Editing a minibinder against a Bacillus ABC system component

The starting design is a 65-residue, three-helix minibinder, and its target is the middle component of a three-component ABC system from an unclassified Bacillus, or possibly one domain of it. Nothing here has been assayed: all structures and effects on binding are model predictions.

Target sequence: MSIKHIENLSLNPFFCSHILHHFLSGCNSKNAHISVMYLVLPFVFYQDTRTILVKANKKSDIYSVFFDKKENRVSLVGMQERIEFFWEYTNQSLIVGHNEEKFFVDKKITAINVVDYKQMKNIQIREYFRAAHYLGIILSKYDFKDVFIKLGVTIV

Starting design: MIKLPPSIYENLKEGDELFNYLLNNDDIDEEEEEEILEEIFKGFKKFKLTGIVKKIEKYAKEDLK

In silico complex, binder last:
């Protein structure tokens, strides 16, 4: 797929459900509190945070990736607005992923199976899945309430 | 547990099947790809998911207070 096709995919809830699936596959227990799912699309679709996440590794945490470097902290400006922008798409993607048995939706979202971003041959799509995977590694190191406090955001 | 109405299941399944066809086939030309994407978007916009969404949103909000 070309760059133009990835732009056409970005608001497609079927594509976004794959992104959520890769996020859960990155989480250490393969699950996350449902509130955390609303952070995934804002981090992955915004180029500055996506670029930071694709360079992460399994030992990365929220401080080493975002807070310790001034230029990376700037990527978090506007995150609350991005949560609100992607809100409906996250809802739709949760429903699609649940229906297609990618993950089980309750208060805790649990992956039914694990996916590997390295299997995606399209380089641009793989970067989205890789960013989601490493976001899962990073955010699952903390209690979900602490994630929202550290990022200075909430669910309205 | 989130429960989906039966009619929503079938329509979401069709959309997902079309999208997975797109992901798994390298030999689809650009014109065919655009037609498939347009059909997926058109089919999905017909859904009214208000009740299910309200339940999901309640779950997301109640533990952050």
């Amino acid at each position: 797929m070309s760059i133009k096709h990835i732009e056409n995919l970005s608001l497609n809830p079927f594509f976004c459900s794959h992104i959520l699936h890769h996020f859960l596959s990155g989480c250490n227990s393969k699950n996350a509190h449902i509130s955390v799912m609303y952070l995934v699309l804002p981090f992955v679709f915004y180029q500055d945070t996506r670029t930071i996440l694709v360079k992460a590794n399994k030992k990365s945490d929220i401080y080493s990736v975002f807070f310790d470097k001034k230029e990376n902290r700037v990527s978090l400006v506007g995150m609350q607005e991005r949560i609100e922008f992607f809100w409906e798409y996250t809802n739709q993607s949760l429903i699609v992923g649940h229906n297609e048995e990618k993950f089980f939706v309750d208060k805790k979202i649990t992956a039914i199976n694990v996916v590997d971003y390295k299997q995606m041959k399209n380089i641009q799509i793989r970067e989205y899945f890789r960013a989601a995977h490493y976001l899962g590694i990073i955010l699952s190191k903390y209690d979900f309430k602490d994630v929202f406090i550290k990022l200075g955001v909430t669910i309205v | 547990m989130i429960k989906l109405p039966p009619s929503i299941y079938e329509n979401l399944k069709e959309g997902d099947e079309l999208f997975n066809y797109l992901l798994n086939n390298d030999d689809i030309d650009e014109e065919e790809e655009e037609e498939i994407l347009e059909e997926i978007f058109k089919g999905f916009k017909k859904f009214k998911l208000t009740g299910i969404v309200k339940k999901i949103e309640k779950y997301a909000k109640e533990d952050l207070k």

Target residues are always marked as such, and all others belong to the binder. Helix 1 lies across target F14, F15 and H18, while the N-terminal loop runs beside target H98, N99 and F104. Helix 2 sets F44 against target P13 and F14. Helix 3 passes target I95, N91 and W87 and ends with L64 near target F144 and F148. Each variant is built on the best design so far, the incumbent.

The first variant is Y59L. Judged against the starting design, it is predicted to confer improved binding. Leucine keeps the tyrosine's helix 3 contacts with target I34, D106 and K107. Nearby, A60 gains target I34 as I56 loses it, and K61 gives up a hydrogen bond to target V156. A smaller side chain may let the helix settle differently, though the contacts offer no clear cause. Y59L enters the incumbent.

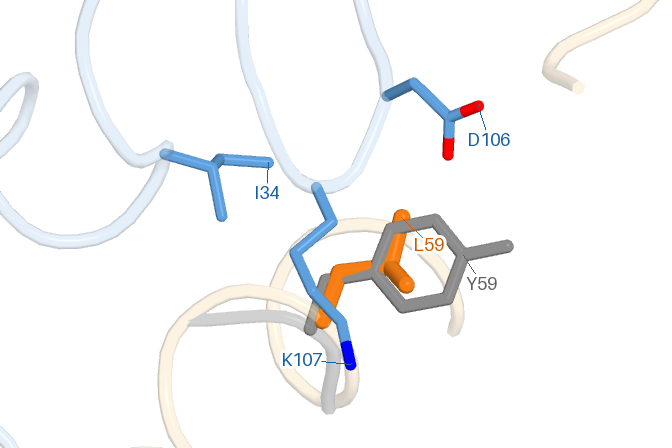
Y59L beside target I34, D106 and K107, with the old side chain gray, the new one orange and target residues blue. Each close-up shows one of several predicted models, with close polar atoms joined by dashes; the discussion ignores those that don't recur across predictions.

Introducing K13S is predicted to leave affinity about the same. In helix 1, serine keeps the backbone hydrogen bond to target E100 and replaces the lysine's side-chain contact there with another hydrogen bond. The exchange appears even, and K13 stays.

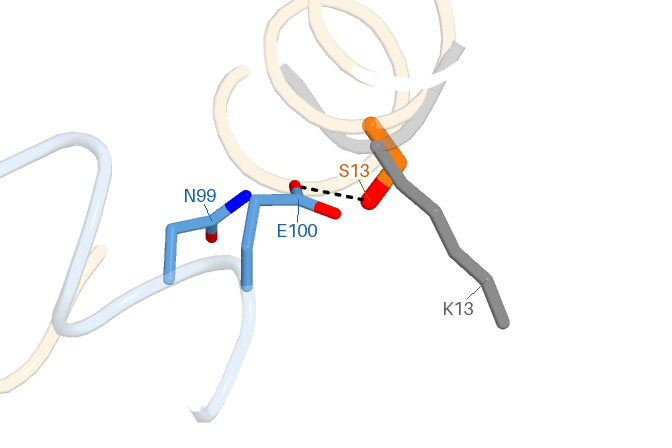
K13S with target N99 and E100.

Modeling suggests that, upon L23K+L49K, the binder loses much of its affinity. L23 in helix 1 had rested against target H18, M120 and I125, and L49, in a loop, against target I95. The variant cannot be placed reliably. Charges on these largely nonpolar patches are probably costly, but either edit could be responsible. Both are dropped.

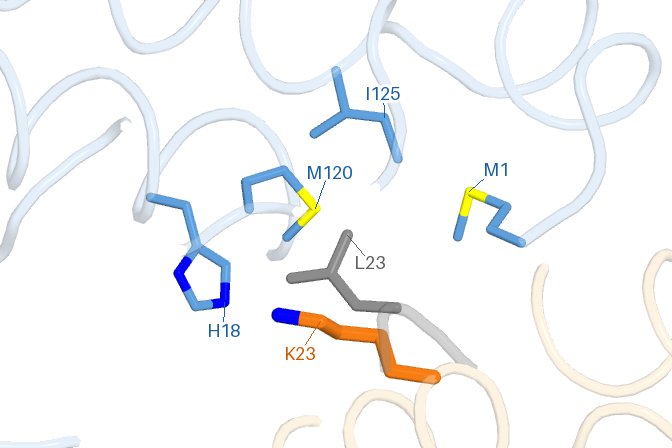
L23K, laid onto the earlier design's pose, with target M1, H18, M120 and I125.

Judged against the incumbent, E57P+L64R is predicted to confer greatly diminished binding. E57 had hydrogen-bonded to target W87 and N91, and L64 had nestled among target S35, F144, K145, F148 and I155. No dependable pose remains. Proline could disrupt helix 3, and arginine brings charge to a mostly hydrophobic pocket. Neither is tested alone, and neither is kept.

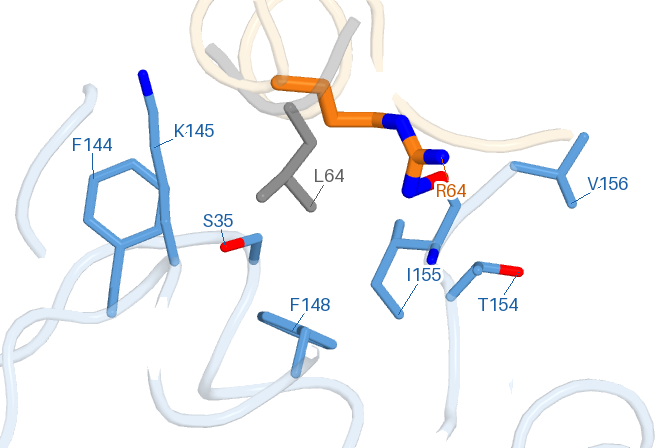
L64R with target S35, F144, K145, F148 and I155.

Introducing D16F+F41Y lowers the predicted affinity. In helix 1, phenylalanine still touches target F14 and E100, shedding both the aspartate's like-charge approach to target E100 and its salt bridge with target K102. In helix 2, tyrosine fails to hold the contacts F41 made with target L9 and N12. Either change could explain the loss, and the incumbent stands.

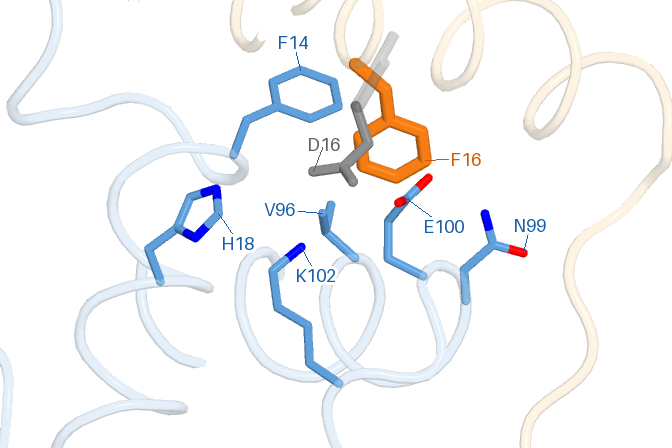
D16F with target F14, E100 and K102.

Modeling suggests that, upon Y9S+N24F, the binder gains a great deal of affinity. Both lie in helix 1. Serine preserves the backbone hydrogen bond to target N99 and adds a side-chain one where tyrosine only leaned on it. Phenylalanine lies against target M120, which asparagine hardly reached. A small polar partner for an amide and a ring for a methionine are both plausible gains, and the pair is carried forward with the credit undivided.

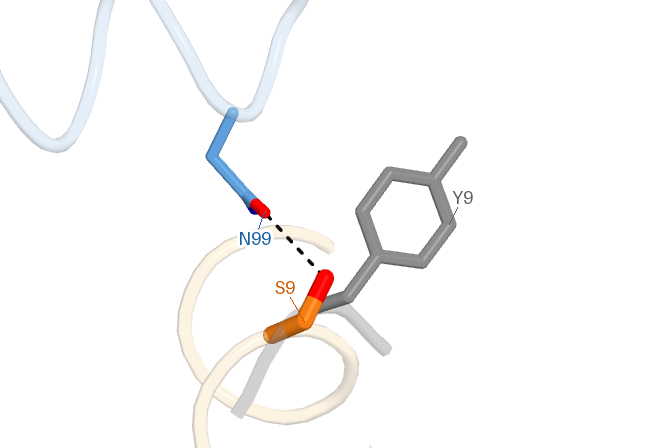
Y9S with target N99.

Judged against the incumbent, M1G confers no appreciable change in predicted binding. The terminal methionine had covered target F104, whereas glycine only brushes it, and I2 picks up target I95. The first side chain seems dispensable, but M1 stays.

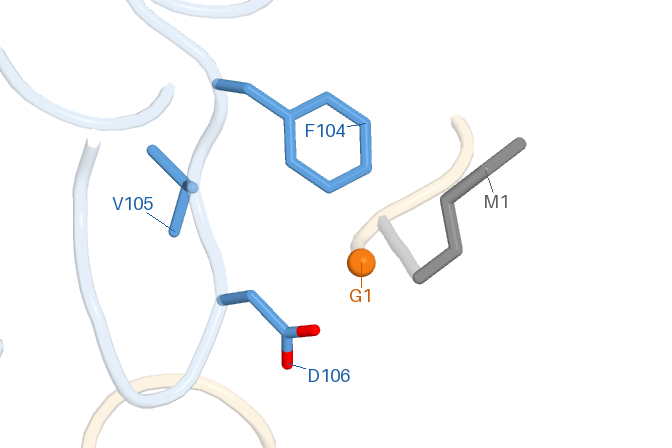
M1G with target F104, V105 and D106.

Introducing F19R is predicted to lower affinity sharply. F19 in helix 1 had sat among target F14, F15 and H18, and with arginine the binder has no well-defined placement. This single edit suggests that the aromatic patch tolerates a charged side chain poorly. It is discarded.

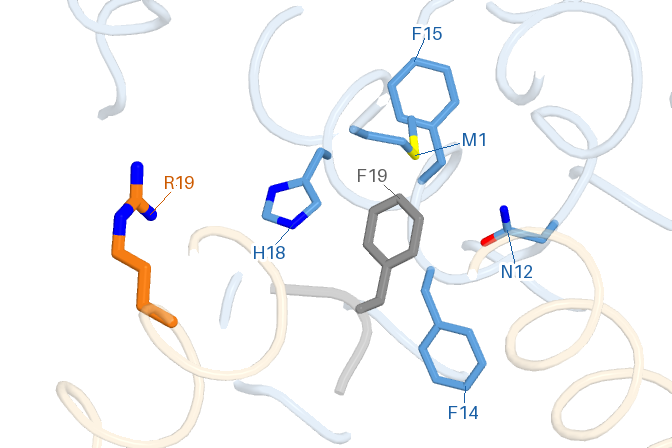
F19R, laid onto the earlier design's pose, with target N12, F14, F15 and H18.

Modeling suggests that, upon K48P+K61R, the binder retains its affinity. Loop position 48 makes no lasting target contact with either residue. In helix 3, arginine trades the lysine's contacts with target W87 and I155 for target V156, hydrogen-bonding to its backbone. The trade seems balanced, and neither edit is adopted.

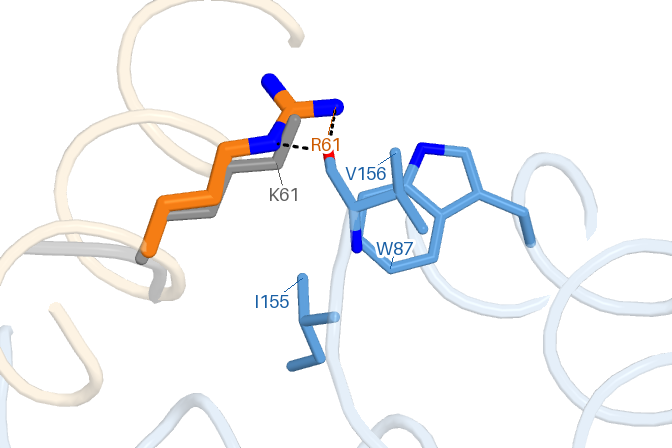
K61R with target W87, I155 and V156.

Judged against the incumbent, I2L is expected to leave binding essentially unchanged. Leucine makes the same contacts with target H98 and V105, including the backbone hydrogen bond to target H98. This loop position apparently accepts either isomer, and I2 remains.

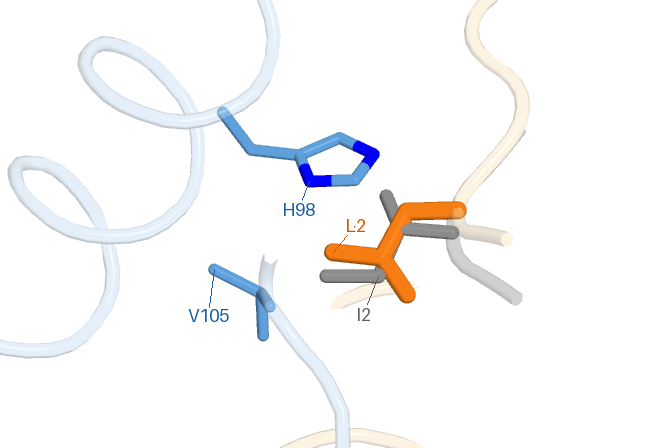
I2L with target H98 and V105.

Introducing F44H greatly lowers the predicted affinity. Phenylalanine in helix 2 had spanned target P13, F14 and Q92, while histidine reaches only target P13. A smaller, more polar ring probably covers this surface too poorly, and a new hydrogen bond from K61 to target V156 does not make up for it. F44 stays.

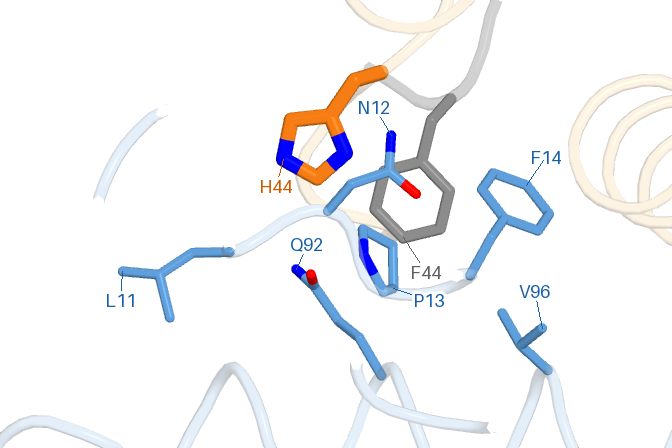
F44H with target P13, F14 and Q92.

Modeling suggests that, upon E33K+I56Q, the binder loses affinity heavily. E33 in helix 2 had touched target M1 and H5, and I56 in helix 3 had met target L94 and I95. The variant finds no trustworthy pose. The charge reversal, the polar amide against aliphatic residues, or both may be at fault, and the pair is dropped.

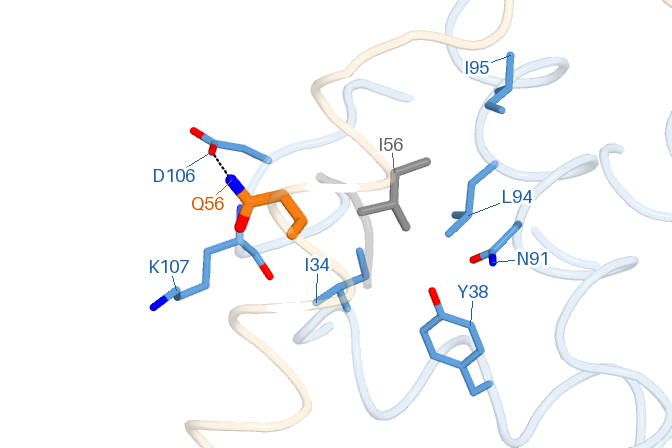
I56Q with target I34, Y38, L94 and I95.

Judged against the incumbent, D16M+L64W is predicted to confer improved binding. Methionine keeps contact with target F14 and E100, without the aspartate's repulsion or salt bridge. Since phenylalanine did likewise in a variant that fared worse, removing that charge does not guarantee a gain. Tryptophan occupies the pocket at target F144 and F148, reaches target V156 and hydrogen-bonds to target S35, which may suit a hydrophobic site with a polar rim. Both edits join the incumbent, their shares unresolved.

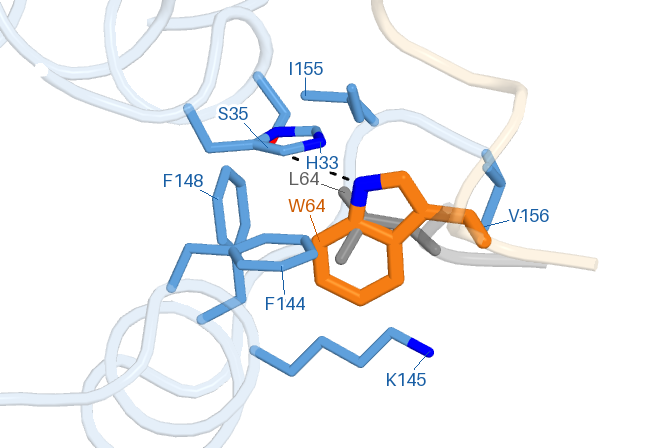
L64W with target S35, F144, K145, F148 and V156.

Introducing F19H+F44M is predicted to lower affinity. Histidine keeps target F14 and F15 and hydrogen-bonds to the backbone of target L9, but loses target N12 and H18. Methionine holds target P13 and F14 but loses target Q92. Thinner coverage around target F14 may be the cost, though it cannot be assigned to one edit. Neither is kept.

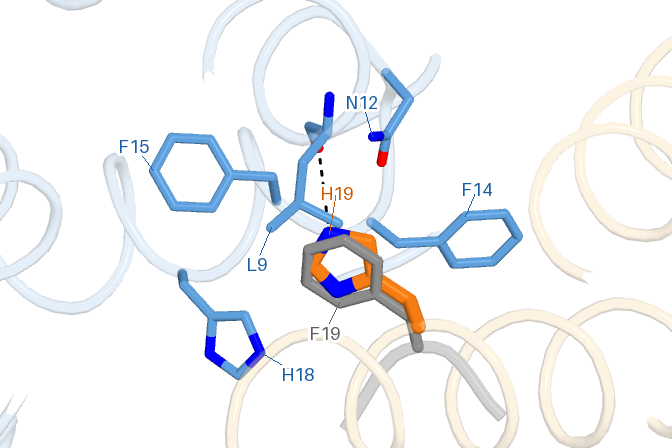
F19H with target L9, N12, F14, F15 and H18.

Modeling suggests that, upon L4I+G15L+F19M+I56V, the binder gains affinity. Isoleucine preserves the loop's contacts with target I95 and N99. Leucine at 15 presses on target F14, which glycine scarcely touched, and L12 now meets it too. Methionine at 19 keeps only target F14 and F15, and valine at 56 merely grazes target L94 and I95. Added nonpolar cover on target F14 may outweigh these losses, but no edit is isolated. All four are carried forward.

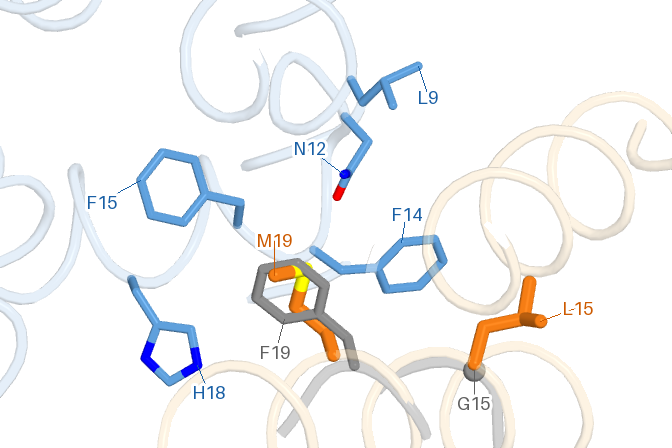
F19M and G15L with target F14, F15 and H18.

Judged against the incumbent, E30R confers no real change in predicted binding. Glutamate in helix 2 only skimmed target S2 and H5, and arginine holds no persistent contact. Charge seems to matter little at this edge, and E30 stays.

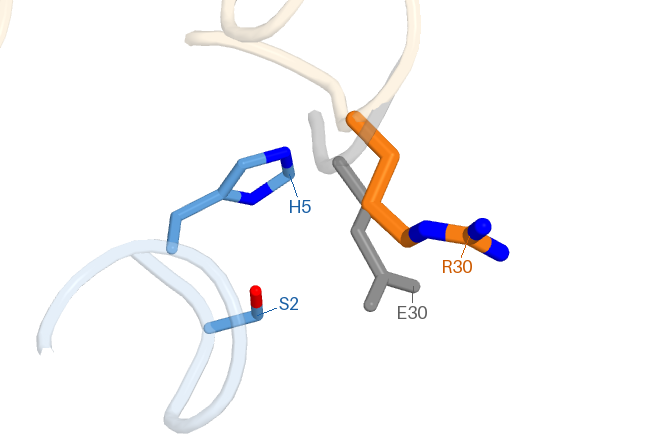
E30R with target S2 and H5.

Introducing L12I+E34M keeps the predicted affinity about level. In helix 1, isoleucine leaves target F14 for target V96, N99 and E100. In helix 2, methionine settles against target H5, which glutamate hardly touched. The new contacts bring no evident net benefit, and neither edit is adopted.

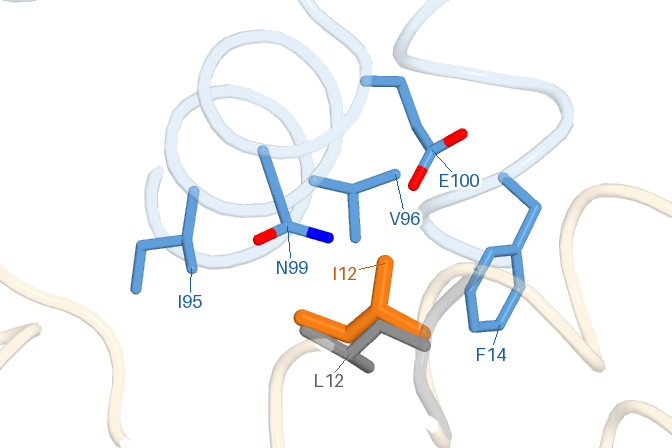
L12I with target F14, V96, N99 and E100.

Modeling suggests that, upon L15T+E57D+E62R+D63N, the binder retains its affinity. Threonine still touches target F14, and aspartate at 57 keeps the hydrogen bonds to target W87 and N91. Arginine at 62 loses contact with target K107, while asparagine at 63 gives up the salt bridge to it but still bonds to target H33, now through backbone. The two acids near target K107 thus seem replaceable in this combination. The incumbent is unchanged.

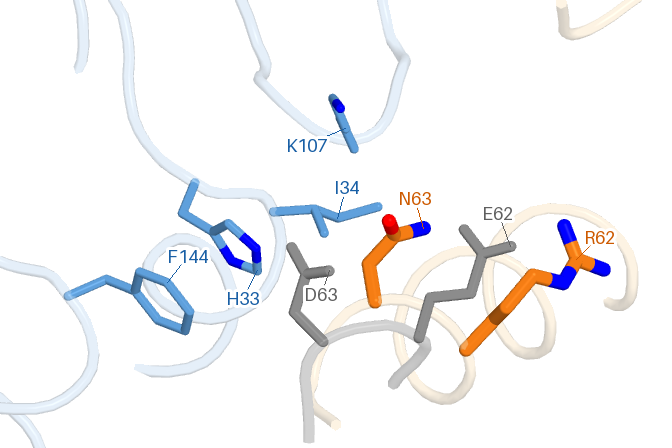
D63N and E62R with target H33, K107 and F144.

Judged against the incumbent, V53A+V56I is predicted to leave binding about the same. In helix 3, alanine still touches target N91, and isoleucine restores closer contact with target L94 and I95. Either both edits matter little or they offset each other, and neither is kept.

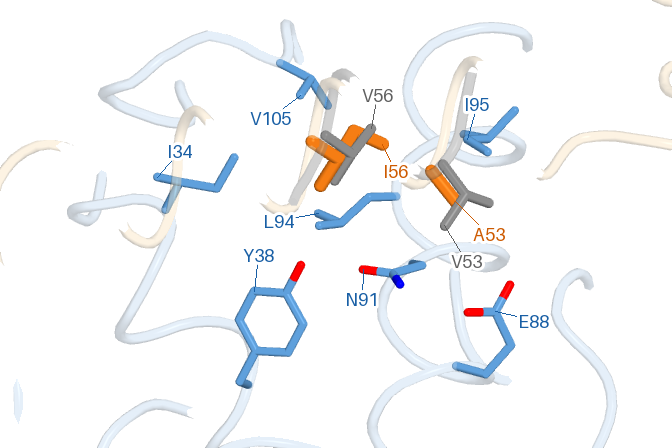
V56I and V53A with target N91, L94 and I95.

The best design overall carries L4I+Y9S+G15L+D16M+F19M+N24F+I56V+Y59L+L64W. It is predicted to bind far better than the starting design, with a confidently modeled interface.

Final design: MIKIPPSISENLKELMELMNYLLFNDDIDEEEEEEILEEIFKGFKKFKLTGIVKKVEKLAKEDWK

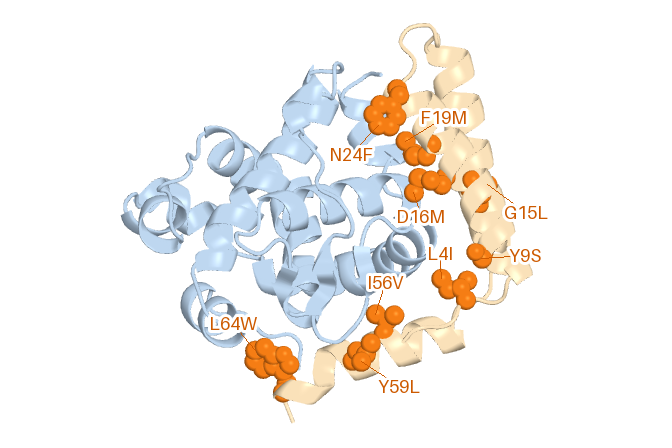
The final complex, with the target pale blue, the binder pale orange and side chains that differ from the start as orange spheres.

The predictions favor nonpolar cover over target P13, F14 and F15, with phenylalanine at 44, methionine or phenylalanine at 19, and L15 and M16 alongside. The clearest things to avoid are arginine at 19 and histidine at 44, each very costly alone.

The remaining preferences rest mostly on combined edits. They favor L23 and F24 against target H18 and M120, aliphatic residues at 4, 49 and 56 near target I95, leucine over tyrosine at 59, and tryptophan at 64 between target S35, F144 and F148. Among polar contacts, they favor serine at 9 for target N99 and an acid at 57 for target W87 and N91. Lysine at 23, 33 or 49, glutamine at 56, proline at 57 and arginine at 64 appear only in pairs with large predicted losses, so each warrants caution. Positions 1, 2, 13, 30, 48 and 61 tolerate the edits tried with little predicted effect.